The target is an Lrp/AsnC family transcriptional regulator from Tateyamaria sp., possibly just one domain of it. Its binding site combines loops with parts of the neighboring helices and strands.

The target sequence is: MSTCVFIQIRCRPGTTYKVAEEITLREIHSELYSTSGAYDLLMKLYVPADQDVGKFINEHLLDIDGIERSMTTMTFKVF

The binder, a 124-residue nanobody, starts as: QVQLQESGGGLEQAGDSLRLSCAASGLISDIRPMGWFRQAPGKEREFVAYISSSGKYTYYTNSVKGRFTISRDNAKNTVYLQMNSLKPEDTAVYYCARARSRRNPFYDEDYLYWGQGTQVTVSS

Folding the sequences together gives this model.
Amino acid sequence: MSTCVFIQIRCRPGTTYKVAEEITLREIHSELYSTSGAYDLLMKLYVPADQDVGKFINEHLLDIDGIERSMTTMTFKVF
Amino acid sequence: QVQLQESGGGLEQAGDSLRLSCAASGLISDIRPMGWFRQAPGKEREFVAYISSSGKYTYYTNSVKGRFTISRDNAKNTVYLQMNSLKPEDTAVYYCARARSRRNPFYDEDYLYWGQGTQVTVSS
């Protein structure tokens, strides 16, 4: 089974397109959107249930050049 | 219509290595991500490994990290699972699967095409 999370990503000015392209090449996200406001991207992601969410994201996504910070929102129940 | 065939399963002793192959044939219109799953007797099918279309990005369940390696040769439409340091708990039927979409690569319901499976048995 897996855990659904949402990740908001803030990118260095001018890098959002390149960050989004790199995320797309990794082929692990469910959905990816550009957004307005304090963050530049919103990603829906599933993490395997046997893995630490933070470690999984760090190992597979946060090494992408251009990411300044991220905020992960855990989910618990689908209505 | 894509057909997947696993091969390379067998009986091994703990600590041994084994390499599984998954050959795809039929009407292959694009290169897609692929996964390996396994099912031990009396248990639900579980995710083992996933590989991106390019082969550059790989993902593993925790129990196999550092021991198993997924790879692919897109010219041959073949995906591999190198299984090192085998343990009795690795005993299962191993299935390869071709992704329908990338919504949840760790969930077997998101895969459209499945092989018939290959048995791997590891004795202590």
């Amino acid at each position: 089974m897996s855990t659904c999370v949402f990740i908001q990503i803030r990118c260095r000015p001018g890098t959002t397109y390149k960050v989004a392209e790199e995320i797309t090449l990794r082929e692990i996200h469910s959905e990816l959107y550009s957004t307005s406001g304090a963050y530049d991207l919103l990603m829906k992601l599933y993490v395997p249930a046997d893995q630490d969410v933070g470690k999984f994201i760090n190992e597979h996504l946060l090494d992408i050049d251009g990411i300044e910070r991220s905020m992960t929102t855990m989910t618990f129940k689908v209505f | 219509q894509v057909q997947l065939q696993e091969s390379g399963g067998g009986l091994e002793q703990a600590g041994d290595s084994l390499r599984l192959s998954c050959a795809a044939s039929g009407l292959i219109s694009d290169i897609r991500p692929m996964g390996w799953f396994r099912q031990a007797p009396g248990k639900e099918r579980e995710f083992v490994a996933y590989i991106s279309s390019s082969g550059k990005y790989t993902y593993y369940t925790n129990s196999v990290k550092g021991r198993f390696t997924i790879s692919r040769d897109n010219a041959k439409n073949t995906v591999y699972l190198q299984m090192n340091s085998l343990k009795p708990e690795d005993t299962a039927v191993y299935y390869c699967a071709r992704a329908r979409s990338r919504r949840n690569p760790f969930y077997d319901e998101d895969y459209l095409y499945w092989g018939q499976g290959t048995q791997v048995t590891v004795s202590s």

Numbering runs sequentially along each chain rather than by an antibody scheme. Nothing here is measured: all structures and effects on binding are a model's predictions.

At the start, the binder's P33 in CDR1, Y50, S52 and S53 in CDR2, and R102 in CDR3 surround target loop residue E27. Binder Y57 lies against a helix, while Y59, P105 and F106 share a largely hydrophobic surface that includes target I28, Y46, P48 and F56. Each variant is built from and compared with the reference, meaning the best design so far.

## Y50H, Y57I and R102F

What happens when Y50H and Y57I in CDR2 join R102F in CDR3? The combination is predicted to weaken binding severely. In the reference, Y50 hydrogen-bonds to the backbone of target E27, Y57 to target E22, and R102 forms a salt bridge with target E27. The variant cannot be placed reliably. Losing polar groups is a plausible cause, but no single change can be blamed.

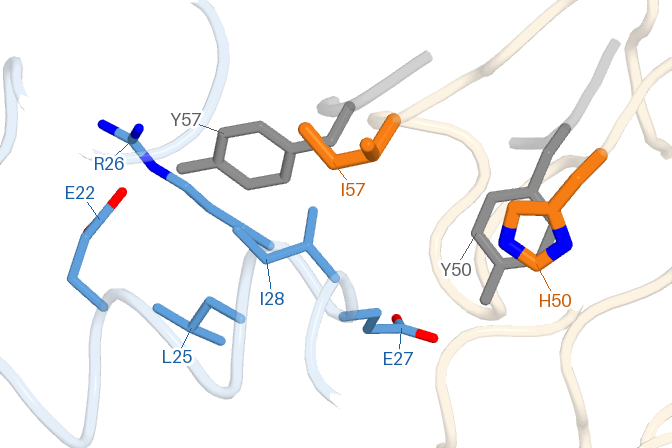
Y57I and Y50H near target E22, R26 and E27, with old side chains gray, new ones orange and target residues blue. Dashes in these pictures mark polar contacts in a single prediction; the text goes by what most predictions agree on, which may be fewer bonds.

## Asparagine at 106

How does F106N in CDR3 fare? It is predicted to be very harmful. The phenylalanine rests against target Y46, P48 and F56, whereas asparagine only grazes Y46, and several CDR2 contacts disappear too. A small polar amide seems a poor match for this hydrophobic patch.

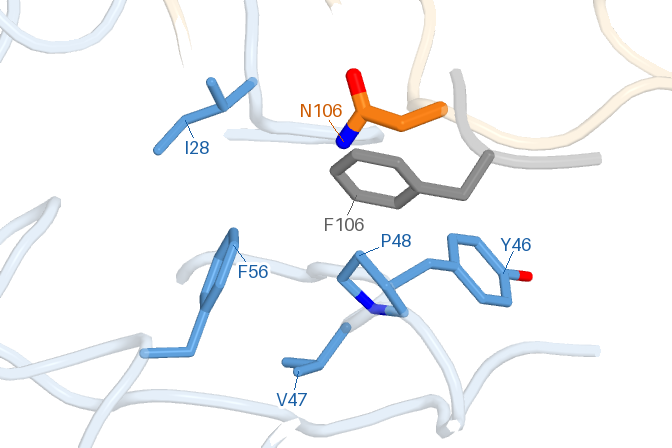
F106N beside target Y46, P48 and F56.

## Asparagine at 103

What about R103N, in the same loop? This change is predicted to destabilize the complex. Arginine only brushes target S30 and Y46, while asparagine settles against target H29. Binder Y107 gains contact with target S2, and binder S52 leaves target E27. These exchanges do not clearly explain the result.

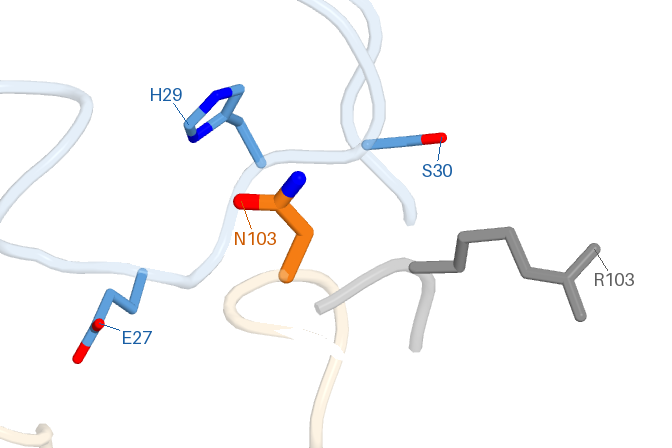
R103N near target E27, H29 and S30, with the old binder laid onto the new pose.

## Lysine at 105

What does P105K do in CDR3? Binding is predicted to weaken sharply. Proline sits against target I28, but lysine gives that up and hardly reaches target S30. Binder N104 and Y107 gain hydrogen bonds, which apparently cannot replace the proline's compact fit or its restraint on the loop.

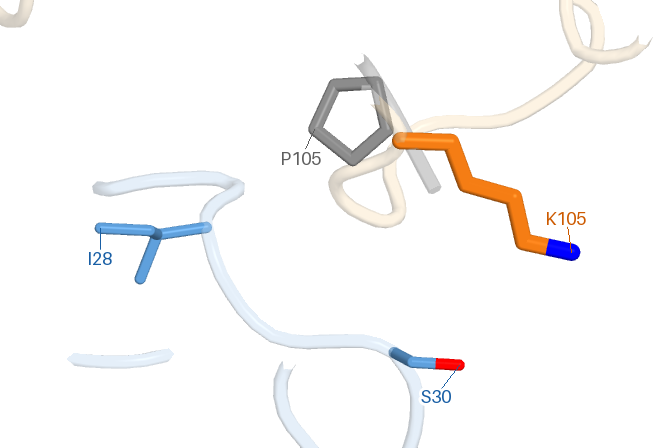
P105K with target I28 and S30.

## Y59D, R103L and F106N

What if Y59D in CDR2 accompanies R103L and F106N in CDR3? Together they are predicted to destabilize the complex greatly. They remove the rings that cover target I28, Y46, P48, F56 and H60, and no dependable pose emerges. F106N already does badly alone, so this says little about the other two.

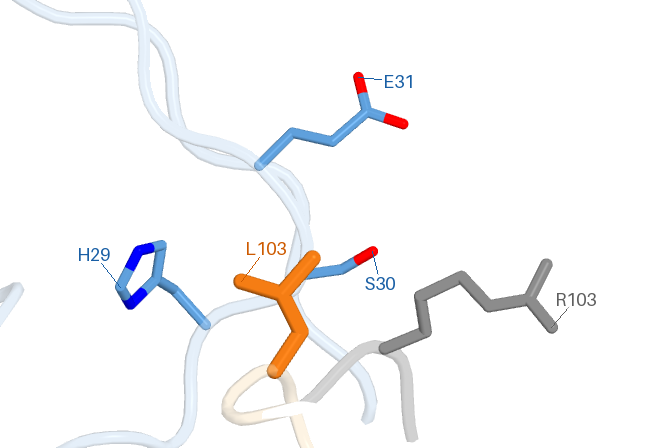
R103L near target H29, S30 and E31, with the variant laid onto the earlier design's pose.

## Lysine at 52

How does CDR2 respond to S52K? The change is predicted to be highly harmful. Serine lies against target E27, and although lysine could in principle pair with that acid, the variant's position on the target is uncertain. The long side chain may not fit among the binder residues already gathered there.

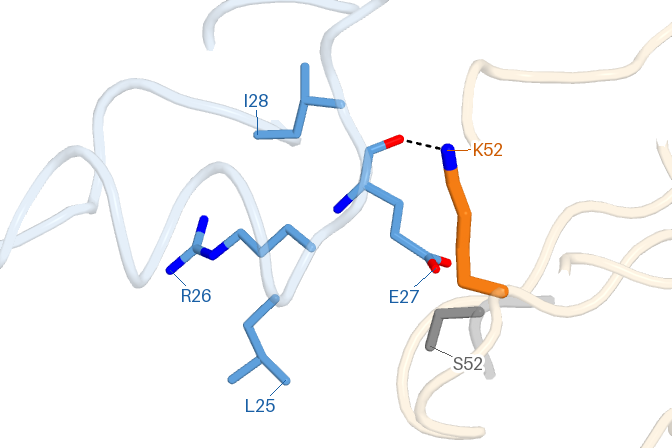
S52K beside target L25, R26, E27 and I28.

## Y59S, R102S and R103N

What comes of combining Y59S, R102S and R103N? The set is predicted to weaken binding a great deal. Binder S59 hydrogen-bonds to target H60 but lacks the tyrosine's contacts with target R26, I28 and F56. Binder S102 loses the salt bridge to target E27, and N103 again meets target H29. Shorter side chains probably cover too little of the site, though their shares cannot be separated.

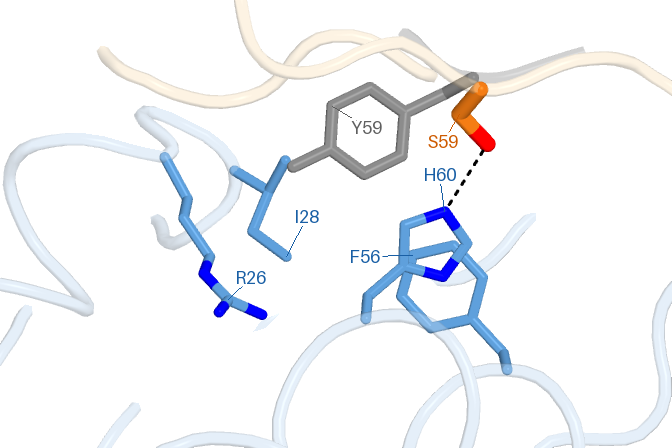
Y59S among target R26, I28, F56 and H60.

## Threonine at 52

How does CDR2 respond to S52T? This change is predicted to strengthen binding, and the variant becomes the reference. Threonine keeps the contact with target E27 and also reaches target R26, which gains a hydrogen bond from binder Y57. One extra methyl group seems to fill a space too small for lysine.

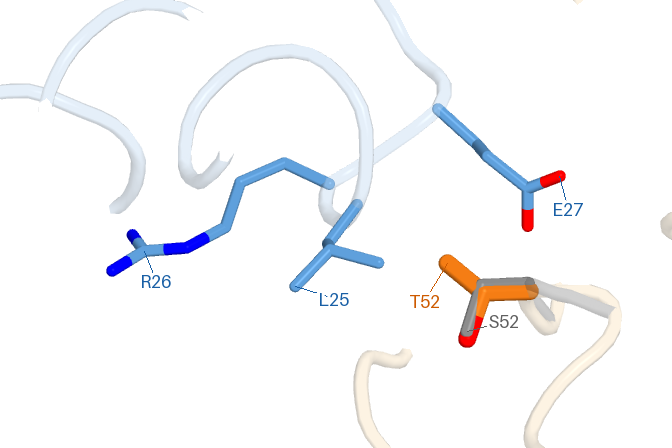
S52T beside target L25, R26 and E27.

## Tryptophan at 106

What does F106W do in CDR3? It is predicted to stabilize the complex, and it joins T52 in the reference. Tryptophan retains target Y46, P48 and F56, extends to I28 and V47, and hydrogen-bonds to the Y46 backbone. The indole probably suits this patch because it offers both a broader aromatic face and an NH donor, which phenylalanine lacks.

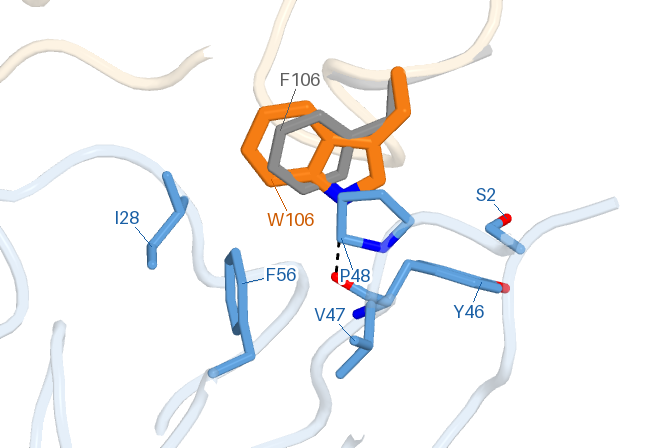
F106W among target I28, Y46, V47, P48 and F56.

## Lysine at 59

And Y59K, in CDR2? It is predicted to destabilize the complex severely. Tyrosine lies against target I28, F56 and H60 while hydrogen-bonding to the backbone of target R26. No trustworthy pose is available for lysine, but a flexible, charged chain is unlikely to do both jobs.

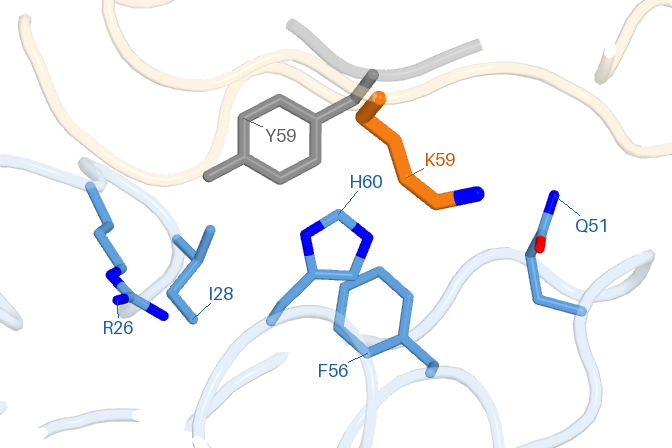
Y59K with target R26, I28, F56 and H60.

## P33I, Y59F and R102Q

What follows from one change per CDR, with P33I, Y59F and R102Q? The trio is predicted to be very harmful. Binder I33 still meets target E27, and F59 keeps the ring contacts but loses the bond to the target's R26 backbone. Binder R102, which in this reference hydrogen-bonds to target H29, gives way to a glutamine with no lasting partner. Binder Y50 also loses its backbone bond. The missing hydroxyl at 59 may matter, but it is not tested alone.

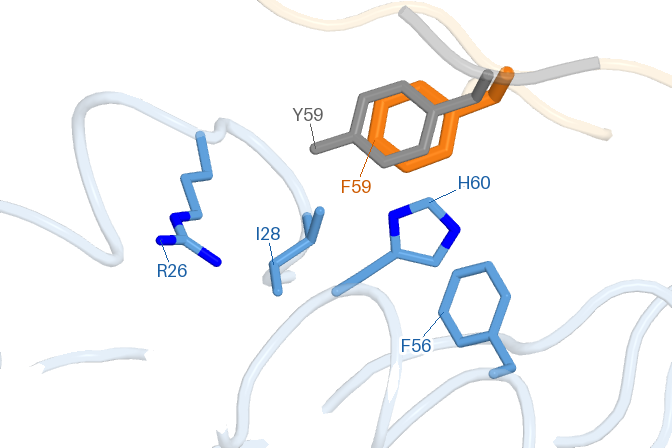
Y59F among target R26, I28, F56 and H60.

## Histidine at 107

Where does Y107H in CDR3 leave the design? It is predicted to be harmless, with binding about the same, and the reference keeps Y107. Neither ring holds a consistent contact with the target here, which probably explains the indifference.

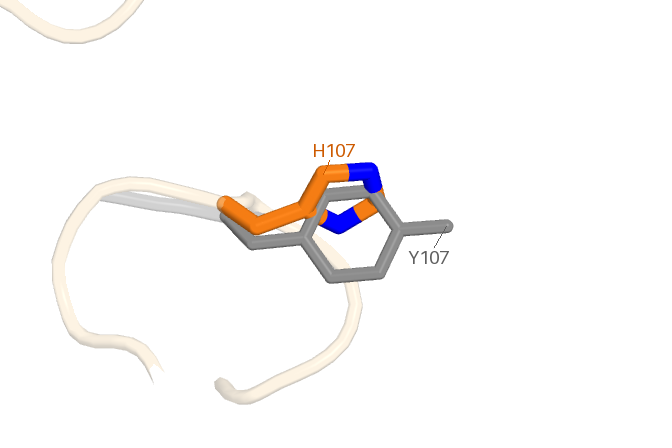
Y107H, with no target residue close enough to be drawn.

## A99Y, R102P and L112D

What happens when CDR3 takes A99Y, R102P and L112D at once? The combination is predicted to be helpful, and all three enter the reference. Binder Y99 skims target E27, where alanine has no steady contact. P102 trades the arginine's hydrogen bond to target H29 for glancing contact with target H29 and S30, and neither residue at 112 engages the target. The contacts do not explain the gain. An effect on loop shape is possible, but no one change can take the credit.

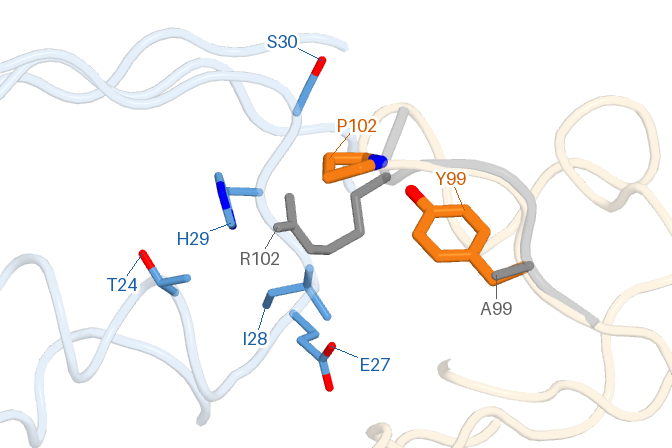
R102P and A99Y near target E27, H29 and S30.

## Tyrosine at 105

How does P105Y fare in CDR3? It is predicted to weaken binding greatly. Tyrosine keeps the contact with target I28 and adds a hydrogen bond to target H60. However, binder Y50 loses its packing against target E27 and I28, and binder Y59 leaves target F56. As with lysine, a larger residue without proline's backbone constraint seems to cost more than new hydrogen bonds repay.

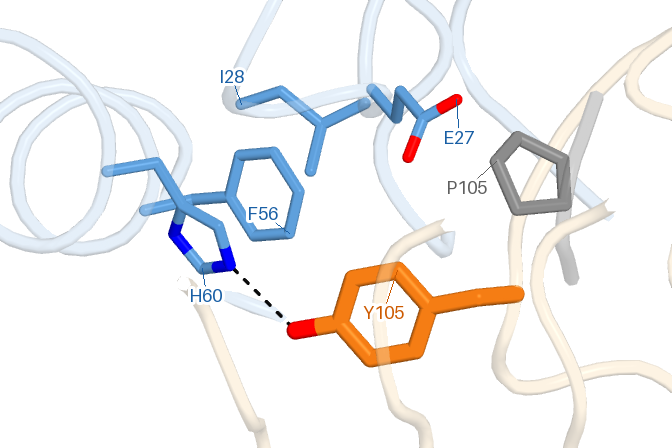
P105Y among target E27, I28, F56 and H60.

## Phenylalanine at 106

What does the reversal W106F do in the present loop? It is predicted to be harmful. Phenylalanine still covers target Y46, P48 and F56, but gives up I28, V47 and the bond to the Y46 backbone. Tryptophan's predicted advantage therefore persists after the other CDR3 changes.

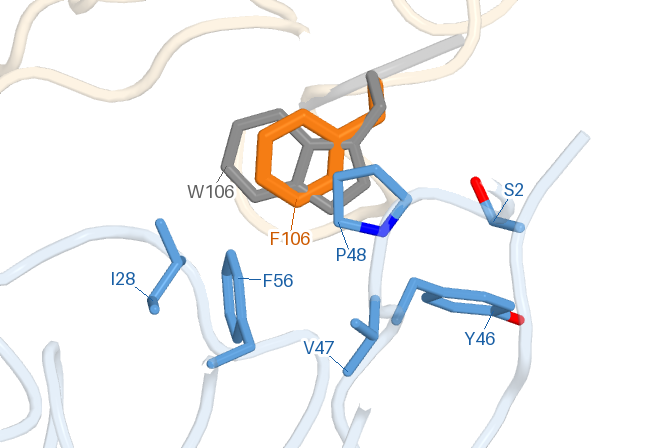
W106F among target I28, Y46, V47, P48 and F56.

## Leucine at 106

And W106L? This change is predicted to destabilize the complex drastically. Of the tryptophan's partners, leucine keeps only target P48, and binder framework residue N62 loses some of its hold on target D50. Hydrophobicity alone appears insufficient, since the patch seems to call for a broad, flat ring.

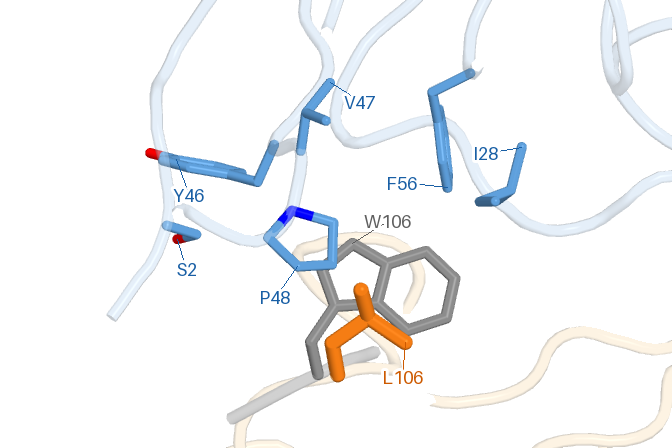
W106L with target I28, Y46, V47, P48 and F56.

## T52S, P105T and W106F

What if the reversals T52S and W106F come with P105T? Binding is predicted to weaken dramatically. Binder S52 and F106 make only faint contact, and T105 loses the proline's hold on target I28. The whole pose shifts, taking binder Y57 from target E22 and L25 over to H60. The predicted loss exceeds that of W106F alone, suggesting that one or both of the other changes contribute.

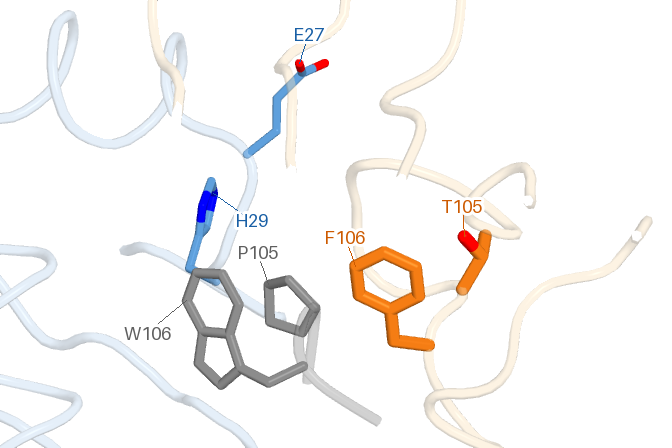
W106F and P105T with target E27 and H29, the old binder laid onto the new pose.

## Asparagine at 33

What is the effect of P33N in CDR1? It is predicted to be strongly harmful. Asparagine replaces the proline's packing against target E27 with a hydrogen bond, but binder Y50, T52 and Y59 lose packing against target E27, R26 and F56, respectively. Proline may help hold the neighboring CDR2 in place.

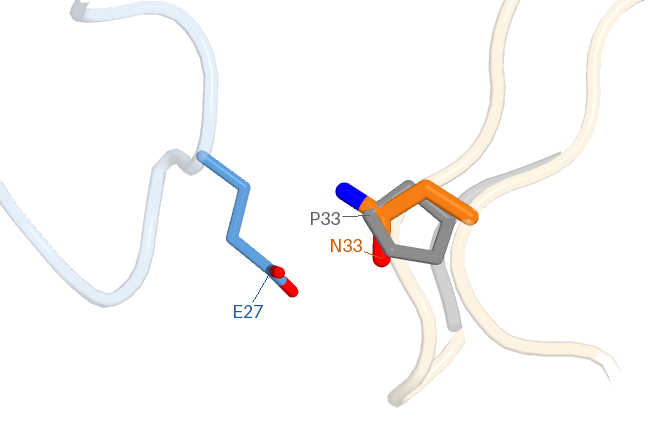
P33N beside target E27.

## Glutamate at 57

How does Y57E play out in CDR2? It is predicted to weaken binding. Tyrosine hydrogen-bonds to target E22 and R26 and lies along L25 and R26. Glutamate forms a salt bridge with target R26 but drops the other partners, and binder Y50 and T52 lose packing as well. One charge pair seems a poor trade for a ring that spans this stretch of helix.

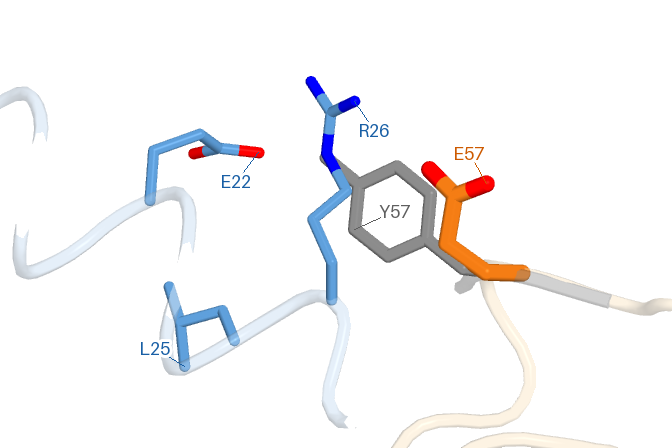
Y57E beside target E22, L25 and R26.

## The design and its interface

The best design overall carries S52T, A99Y, R102P, F106W and L112D, and is predicted to bind far better than the start, with a confidently modelled interface.

Its sequence is: QVQLQESGGGLEQAGDSLRLSCAASGLISDIRPMGWFRQAPGKEREFVAYITSSGKYTYYTNSVKGRFTISRDNAKNTVYLQMNSLKPEDTAVYYCARYRSPRNPWYDEDYDYWGQGTQVTVSS

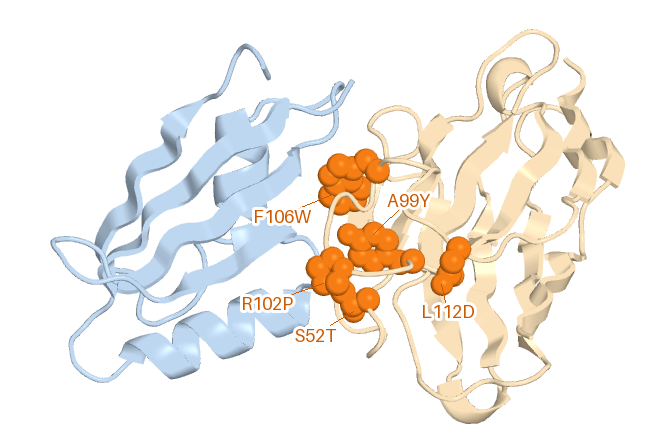
The whole final complex, with the target pale blue, the binder pale orange and side chains that differ from the start as orange spheres.

The predictions favor a large aromatic residue at binder position 106, ideally tryptophan, to cover target I28, Y46, V47, P48 and F56 and bond to the backbone. They also favor tyrosines at 57 and 59, where each combines ring packing with hydrogen bonding.

Around target E27, the preferred design has a compact threonine at 52 and keeps hydrogen bonds from binder Y50 and S53. Binder framework residues 60 to 62 add bonds to target D50 and Q51, though neither they nor Y50 and S53 are tested alone. Prolines are favored at binder positions 33 and 105, against target E27 and I28. Position 107 tolerates histidine, and R102 can give way to proline, at least alongside A99Y and L112D.

The predictions argue against shrinking the ring at 106, placing lysine at 52 or 59, glutamate at 57 or asparagine at 103, and replacing P33 or P105. On this target they favor a new polar contact when it comes with close packing, and disfavor one gained at that packing's expense.